# Substitutions in an antibody against ribosomal protein bS18

The target is small ribosomal subunit protein bS18, from the PVC group.

Target sequence: MSTKGKSSRGKARRRGLRIAEQLGEIDYRDVELLKKFTTESGKILPQRITGVTAKQQRQIKRAIRRARVMGLLP

Starting antibody Fv, numbered sequentially along each chain: VH: QVQLVQSGAEVKKPGSSVKVSCKASGGSVRHSLISWVRQAPGQGLEWMGGIIFVLGVPNYAQKFQGRVTITADESTSTAYMELSSLRSEDTAVYYCARIDLNNPRGWGGNDVWGQGTLVTVSS VL: AIRMTQSPSSVSASVGDRVTITCRASQGIDDYLAWYQQKPGRAPKLLISTASNLQSGVPSRFSGGGSGRGFTLTISSLQLEDFATYYCQQAYNFLLTFGQGTKVEIK

Modelled complex:
């Protein structure tokens, strides 16, 4: 369910965009980006906390797995 | 043992803004969710918003959307909450609190709290 | 946002009584629920995380249970230092809403 009504549309511009709105293409080689989505122990932060889309979460998981296989992440 | 120390009490006039700081020491807060929680006199706890430190992107309760701005400065380990267009009903103690996202049992509760900052809004 | 409803709003009890506080979520939150104790003039103190995980230093008379939408905090034998207000909070998503609180008072 995307949104319920448009009671406040356009007013009070959404300052400090949510990560989902800032996140572009997810590249497994961008180690600094991928590290932001893991804990120190390597657990991937859940979507419900980060606020990324389900598609973005799958892309993050795939990129992290690939980066680990390639030796870019532990 | 992370500690959170907040800026001091403030007295404000209606229509003005207040910015409260929350400085972390004694450990890393990079993988922490820092929340701002307020409590009006005699009332319950009200979550205003928070920020995941490393991501630097906040989320806000609908009630405060448009009036609250939460930021984090990683270089000083300090989070900030600014509340604008103050009204008398904004008189409250404002707390910062931390959830450790490295907790292996998932997202625990807020295990560390600041001492609170009293903001009084009066004419 | 996920609404958290506590009951009762207050309870009058004596030392030694068993006290049970309930917290209901407007949607399923698995076990991502925390319980706090707050005394007047003090910041809240985390008692229980993830519905049932007792925090270090919290007396064993405190216990938590439940999952999904219904949760309980139980004090098996109330002590003098337990007279306080208790809050639940969901930690399921990034809108960390609190219940309205339950004040435990001396009878």
């Amino acid at each position: 369910m995307s949104t319920k009504g448009k009671s406040s549309r356009g007013k009070a511009r959404r300052r400090g965009l949510r990560i989902a709105e800032q996140l572009g293409e997810i590249d497994y080689r961008d180690v600094e980006l991928l590290k932001k989505f893991t804990t120190e122990s390597g657990k991937i932060l859940p979507q419900r906390i980060t606020g990324v889309t389900a598609k973005q979460q799958r892309q993050i998981k795939r990129a992290i797995r690939r980066a680990r296989v390639m030796g870019l992440l532990p | 043992q992370v500690q959170l120390v907040q800026s001091g009490a403030e007295v404000k006039k209606p229509g003005s803004s207040v910015k409260v700081s929350c400085k972390a020491s004694g450990g890393s807060v990079r993988h922490s969710l820092i929340s701002w929680v307020r409590q009006a006199p005699g009332q319950g706890l009200e979550w205003m918003g928070g920020i995941i430190f490393v991501l630097g992107v906040p989320n806000y309760a609908q009630k405060f959307q448009g009036r609250v701005t939460i930021t984090a400065d990683e270089s000083t380990s300090t989070a900030y909450m600014e509340l604008s267009s103050l009204r008398s009903e904004d008189t409250a103690v404002y707390y910062c609190a931390r959830i450790d996202l490295n907790n292996p049992r998932g997202w625990g509760g807020n295990d560390v709290w600041g001492q609170g900052t009293l903001v009084t809004v009066s004419s | 946002a996920i609404r958290m409803t506590q009951s009762p709003s207050s309870v009058s009890a004596s030392v030694g009584d068993r006290v049970t506080i309930t917290c209901r979520a407007s949607q399923g939150i698995d076990d991502y629920l925390a319980w706090y104790q707050q005394k007047p003039g003090r910041a809240p103190k985390l008692l229980i995380s993830t519905a049932s995980n007792l925090q270090s230093g919290v007396p064993s008379r405190f216990s938590g249970g439940g999952s999904g939408r219904g949760f309980t905090l139980t004090i098996s034998s109330l002590q003098l230092e337990d007279f306080a207000t208790y809050y639940c909070q969901q930690a399921y998503n990034f809108l960390l809403t609190f219940g309205q609180g339950t004040k435990v008072e001396i009878k």

All structures and binding effects here are computed estimates, and none has been tested by experiment.

## Trial 1: heavy I52E + light Y32F

We begin with heavy I52E + light Y32F, which gives a large loss in predicted affinity. In the starting design, our first incumbent, heavy I52 rests against target I49, and light Y32 lies along target R48 and hydrogen-bonds to it. The variant has no reliable pose. Placing charge beside a hydrophobic residue and removing a hydroxyl could both cost something, and we cannot separate them.

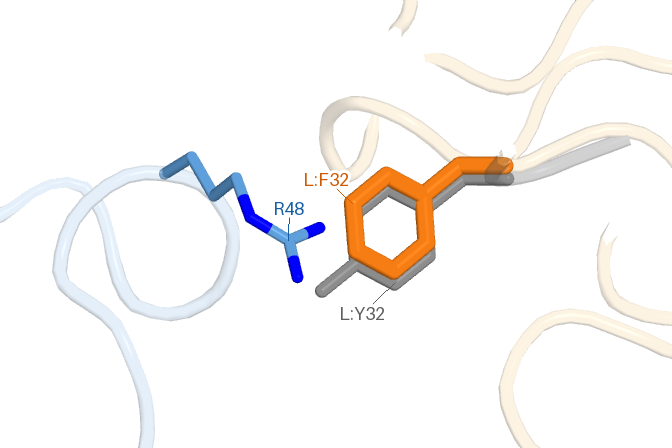
Light Y32F near target R48, overlaid on the earlier pose, with the old side chain gray, the new one orange and the target blue. Dashes in these pictures mark polar contacts in a single prediction; the text goes by what most predictions agree on, which may be fewer bonds.

## Trial 2: heavy I52F + light F94Y

Here's the deal with heavy I52F + light F94Y: it is predicted to bind worse. Heavy I52 contacts target I49, while light F94 only grazes R48 and I49. Both side chains grow, so crowding is possible, but the model cannot place this variant with confidence.

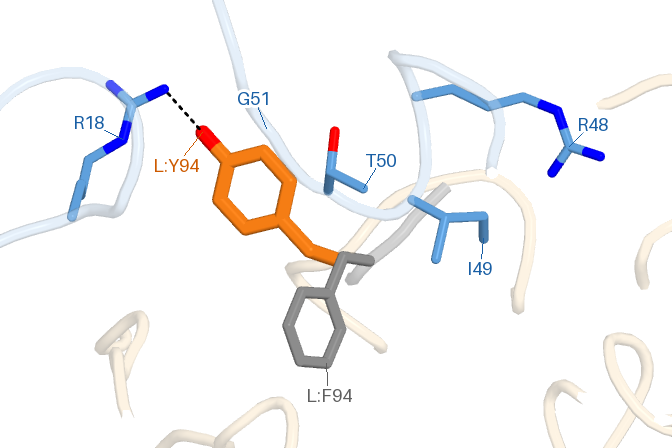
Light F94Y with target R18, R48, I49, T50 and G51.

## Trial 3: heavy L55K

Relative to the incumbent, heavy L55K greatly weakens the predicted association. The leucine, in CDR-H2, nestles against target K36, F37 and T50; with lysine, no dependable pose emerges. This substitution stands alone, so we can infer that the site dislikes a positive charge among nonpolar surfaces and beside another lysine.

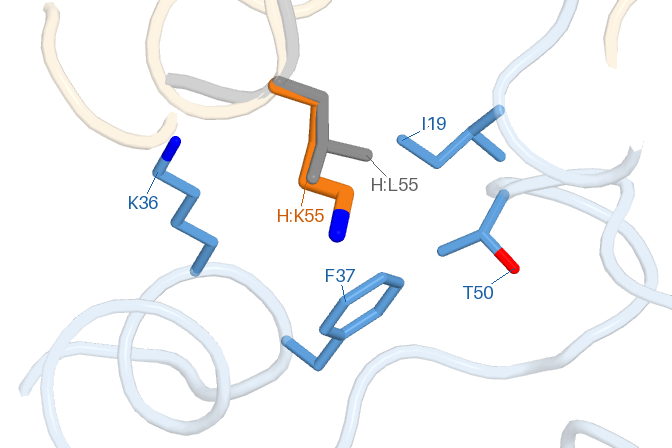
Heavy L55K overlaid on the earlier pose, with target I19, K36, F37 and T50.

## Trial 4: heavy V54T + heavy V57D

Heavy V54T + heavy V57D leaves predicted affinity about level. Position 54 trades packing against target K36 for a hydrogen bond to its backbone. Position 57 keeps touching target R18 and I19, adding a salt bridge to R18 and a hydrogen bond to the I19 backbone. Polar groups must shed water to make such bonds, which may cancel the benefit. We keep the starting design.

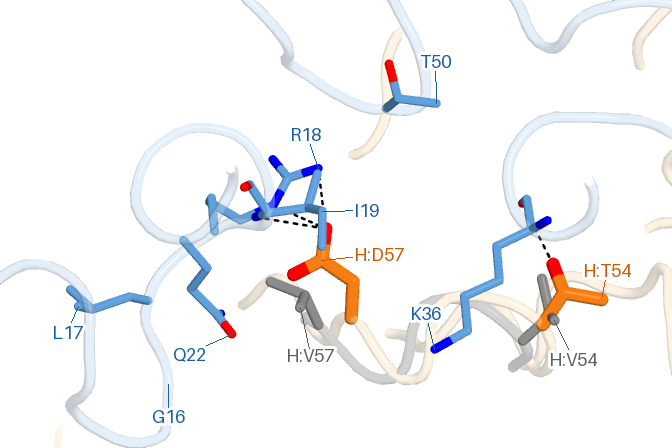
Heavy V57D and V54T among target residues including R18, I19 and K36.

## Trial 5: heavy L55F + light F94V

The story with heavy L55F + light F94V is that it binds better in the model. Heavy F55 keeps the leucine's contacts with target K36, F37 and T50 and also reaches I19 and L45. Light V94 settles against target I49, which the phenylalanine only brushed, and heavy H31 gains a hydrogen bond to the target K36 backbone. Fuller hydrophobic packing is a plausible reason, though either substitution could be responsible. Both enter the new incumbent.

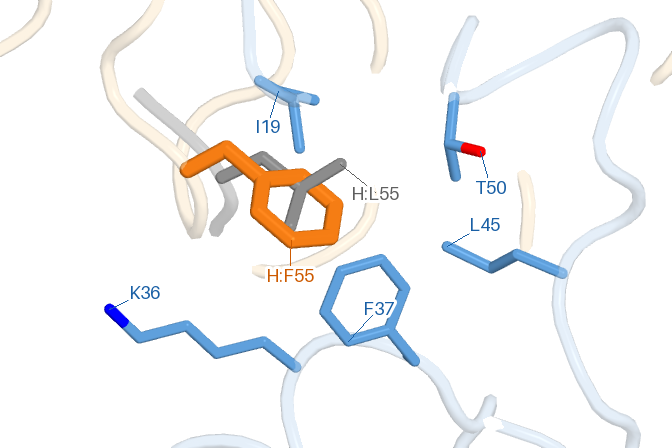
Heavy L55F with target I19, K36, F37, L45 and T50.

## Trial 6: heavy N59I + heavy N102S

Against this incumbent, heavy N59I + heavy N102S weakens the modeled association. Heavy N102, in CDR-H3, touches target E40 and hydrogen-bonds to its backbone; the shorter serine gives that up and touches T39. Position 59 goes from skimming target R18 to contacting G16. The lost bond may matter, but the whole pose also shifts.

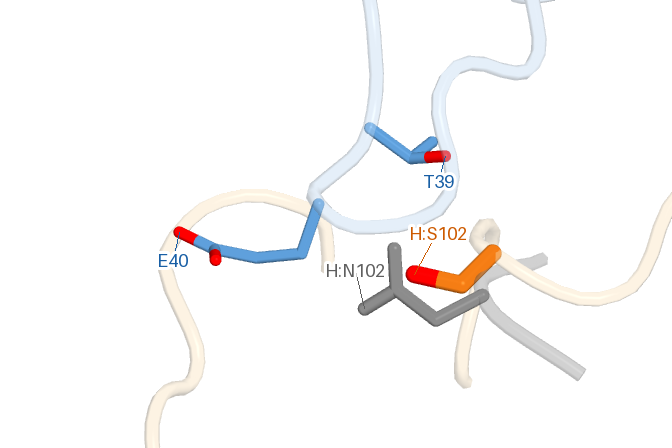
Heavy N102S with target T39 and E40.

## Trial 7: heavy S28R

Heavy S28R comes out at roughly the same predicted affinity. The serine, in CDR-H1, hardly reaches target E40, whereas arginine lies against it and forms a salt bridge. Perhaps water competes for this peripheral pair, or pinning down a flexible side chain offsets the attraction. The incumbent keeps its serine.

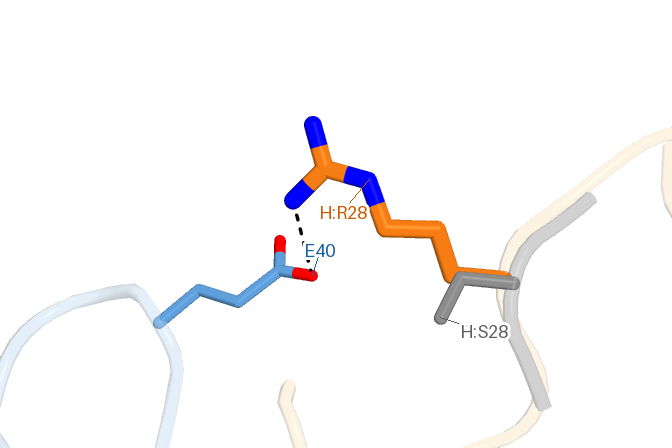
Heavy S28R beside target E40.

## Trial 8: heavy F55L + heavy W107E + light Y32E + light V94I

What about heavy F55L + heavy W107E + light Y32E + light V94I? It is predicted to bind far worse. In the incumbent, heavy F55 spans the target patch around F37, heavy W107 covers P46, light Y32 holds R48, and light V94 meets I49. The variant's placement is too uncertain to read contacts from. Losing aromatic surface across the interface is a reasonable suspect, but no single substitution can take the blame.

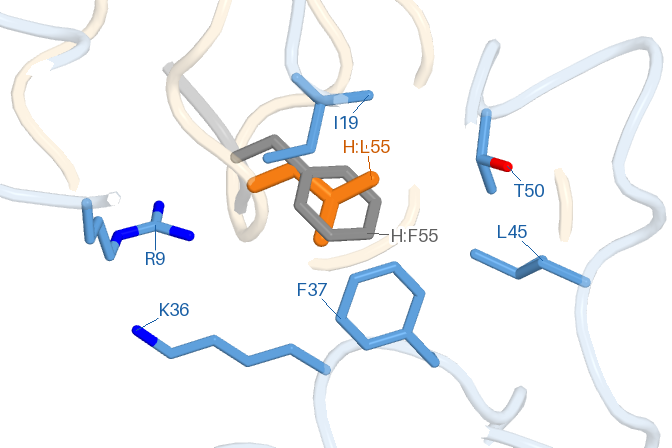
Heavy F55L with target residues including I19, K36, F37, L45 and T50.

## Trial 9: heavy N59D + heavy I99R + light N93G + light V94F

Compared with the incumbent, heavy N59D + heavy I99R + light N93G + light V94F strengthens the predicted association. Light 94, phenylalanine again, exchanges packing against target I49 for a backbone-to-backbone hydrogen bond with R48. Glycine next door, itself only brushing the target, may let CDR-L3 adopt that geometry.

Heavy D59 lightly touches target G16, L17 and R18, where the asparagine skimmed R18, and its charge should suit this basic region. Heavy 99 makes no persistent target contact before or after, and heavy F55 loses target T50. We cannot apportion the credit, and all these substitutions carry forward.

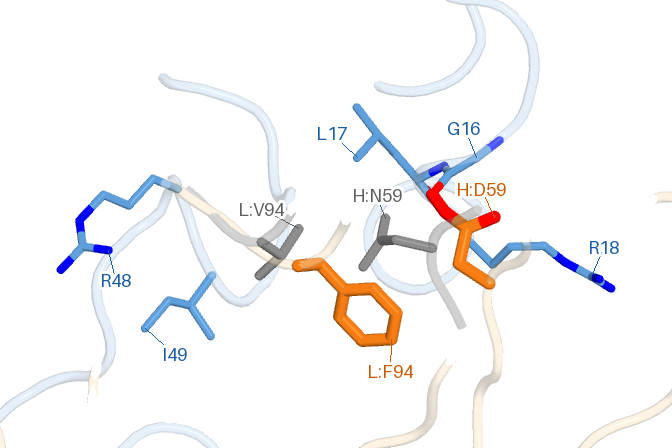
Heavy N59D and light V94F with target G16, L17, R18, R48 and I49.

## Trial 10: heavy P58G

Heavy P58G brings a gain in predicted affinity. Proline and glycine alike scarcely touch target R18, so look at the neighbors. Heavy D59 now rests against target L17 and hydrogen-bonds to the R18 backbone, and heavy F55 recovers T50. Proline restricts the backbone while glycine frees it, so CDR-H2 probably settles into a closer fit. This becomes the incumbent.

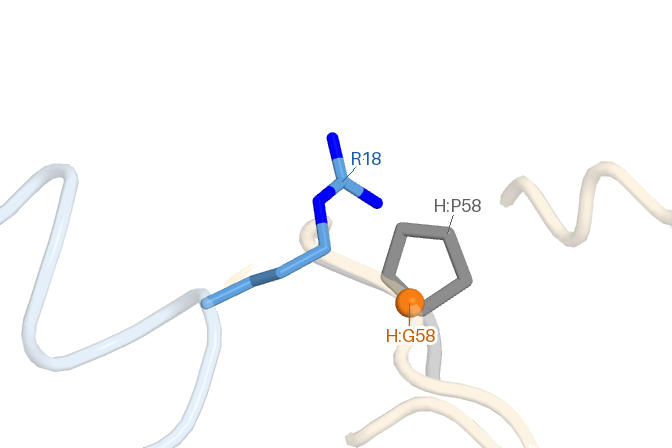
Heavy P58G beside target R18.

## Trial 11: heavy S28W + heavy D59Y + heavy W107F + light Y92D

Here's how heavy S28W + heavy D59Y + heavy W107F + light Y92D fares: its predicted binding is much worse. Heavy W28 finds no steady contact where serine grazed target E40. Heavy Y59 keeps target R18 but loses L17, and its hydrogen bond moves from the R18 backbone to that of I19. Heavy F107 keeps target P46 and adds R48 and I49.

At target R48, light D92 makes a salt bridge in place of the tyrosine's packing and backbone hydrogen bond, and light F94 loses its backbone bond too. Despite new hydrophobic contacts elsewhere, the disturbed bonding at R18 and R48 may dominate.

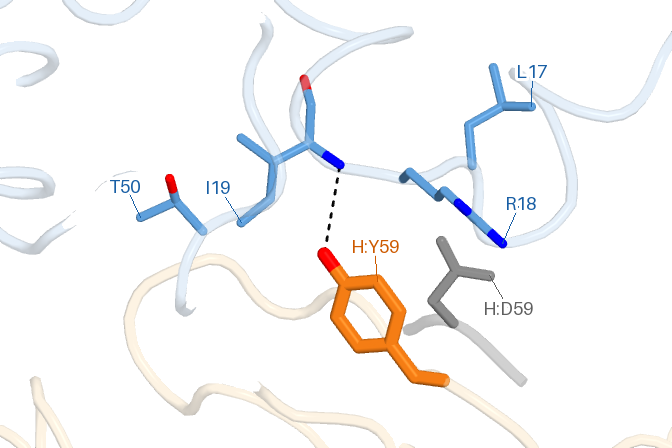
Heavy D59Y with target L17, R18, I19 and T50.

## Trial 12: light F94W

Relative to the incumbent, light F94W weakens the computed association. The phenylalanine touches target L17 and shares a backbone hydrogen bond with R48. Tryptophan contacts G16, L17 and I49 but loses that bond. Meanwhile heavy F55 lets go of target T50, and heavy V57 of I19. The bigger ring seems to push its surroundings out of register.

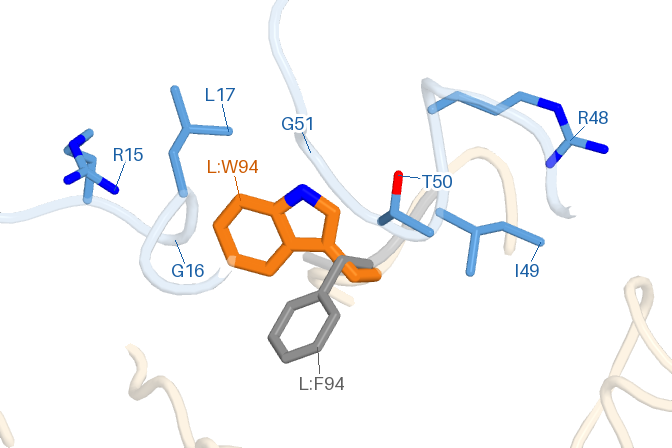
Light F94W among target residues including G16, L17, R48 and I49.

## Trial 13: heavy H31Y + heavy F55Y

Heavy H31Y + heavy F55Y produces a steep fall in predicted affinity. Heavy H31 hydrogen-bonds to the backbone of target K36 and T38, and heavy F55 sits against I19, K36, F37 and T50. The model finds no trustworthy pose for the variant. Tyrosine may be too long to reproduce the histidine's bonds, or its hydroxyl may be unwelcome at position 55.

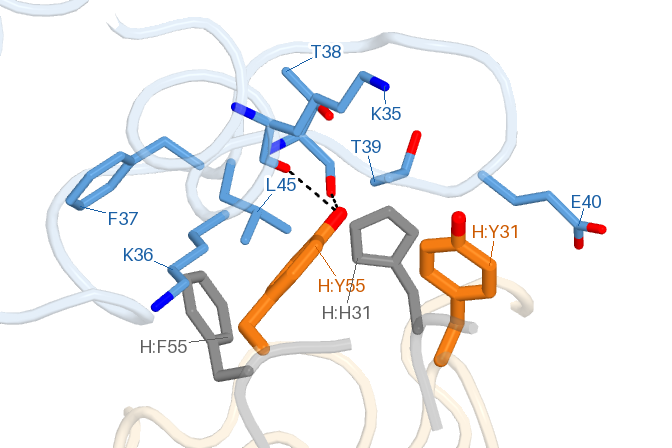
Heavy F55Y and H31Y among target residues including K36, F37 and T38.

## Trial 14: heavy D59Y

So here's the deal with heavy D59Y on its own: it is expected to bind far worse. The aspartate's contact with target L17 and its bond to the R18 backbone disappear. Tyrosine lies against R18 and I19 and bonds to the T50 backbone. Light F94 picks up target R18 and G51, while heavy F55 loses T50. A small acid apparently fits here better than a bulky neutral ring, and this substitution could account for much of trial 11.

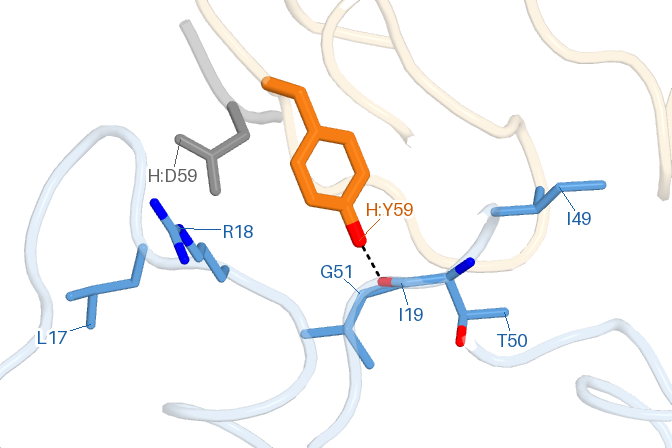
Heavy D59Y with target residues including L17, R18, I19 and T50.

## Trial 15: heavy V54E + heavy P104E

Measured against the incumbent in the model, heavy V54E + heavy P104E weakens the association. Both positions keep their packing, 54 with target K36 and 104 with K43. Heavy E54 adds a hydrogen bond from its backbone to K36, and heavy E104 a salt bridge to K43. These contacts do not explain the loss; desolvating the acids or removing proline's rigidity might.

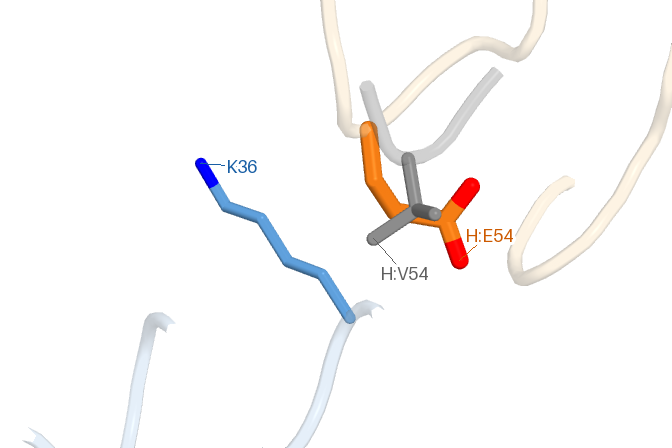
Heavy V54E beside target K36.

## Trial 16: heavy V57I + heavy D59V + light G93Y + light F94L

Heavy V57I + heavy D59V + light G93Y + light F94L gives a large predicted affinity loss. Heavy I57 keeps target I19 and Q22 but loses R18. Heavy V59 touches G16 and L17, giving up R18 and its backbone bond. Light Y93 leans on target R48, which glycine only brushed, while light L94 loosens its hold on L17 and loses the R48 backbone bond. Those missing bonds are likely contributors, though none of these substitutions is isolated.

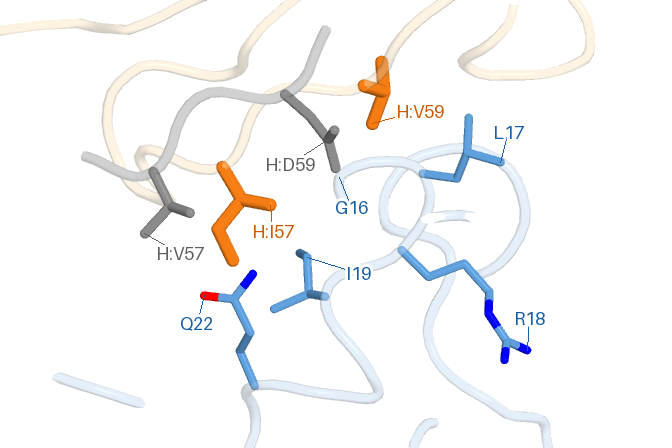
Heavy V57I and D59V with target G16, L17, R18, I19 and Q22.

## What this target wants from a binder

The best design is the incumbent from trial 10, carrying heavy L55F + P58G + N59D + I99R and light N93G. It has a confidently modeled interface and is predicted to bind far better than the start.

Final sequence: VH: QVQLVQSGAEVKKPGSSVKVSCKASGGSVRHSLISWVRQAPGQGLEWMGGIIFVFGVGDYAQKFQGRVTITADESTSTAYMELSSLRSEDTAVYYCARRDLNNPRGWGGNDVWGQGTLVTVSS VL: AIRMTQSPSSVSASVGDRVTITCRASQGIDDYLAWYQQKPGRAPKLLISTASNLQSGVPSRFSGGGSGRGFTLTISSLQLEDFATYYCQQAYGFLLTFGQGTKVEIK

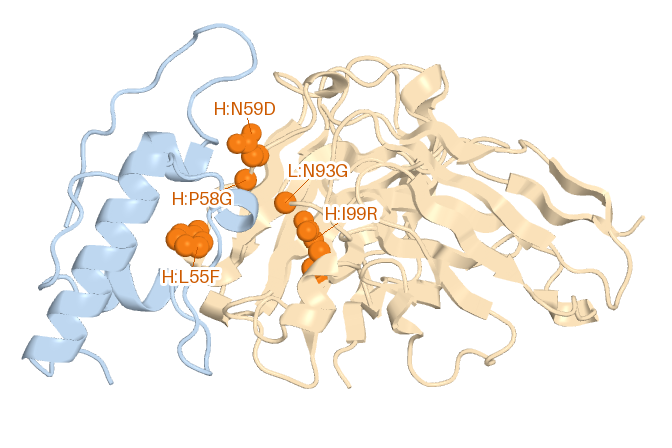
The final complex, with the target pale blue, the binder pale orange and side chains that differ from the start as orange spheres.

In CDR-H2, the predictions favor a hydrophobic side chain at heavy 55, with phenylalanine against target I19, K36, F37 and T50, flanked by valines at 54 and 57. They favor glycine at heavy 58 and aspartate at heavy 59, which together engage the helix at target R18.

Elsewhere, the favored design bonds to the target backbone through heavy H31 at K36 and T38, and heavy N102 at E40. Heavy L101, P104 and W107 supply nonpolar contact with target L45 and I49, K43, and P46, respectively. Light Y32, Y92 and F94 hold target R48, with glycine at light 93. Many of these residues are varied only in combination, or never, so their individual worth is less certain.

The clearest predicted things to avoid are lysine at heavy 55, tyrosine at heavy 59 and tryptophan at light 94. No variant that adds a salt bridge beats its incumbent. The predictions favor snug packing and loops that can make backbone hydrogen bonds over extra bulk or extra charge pairs.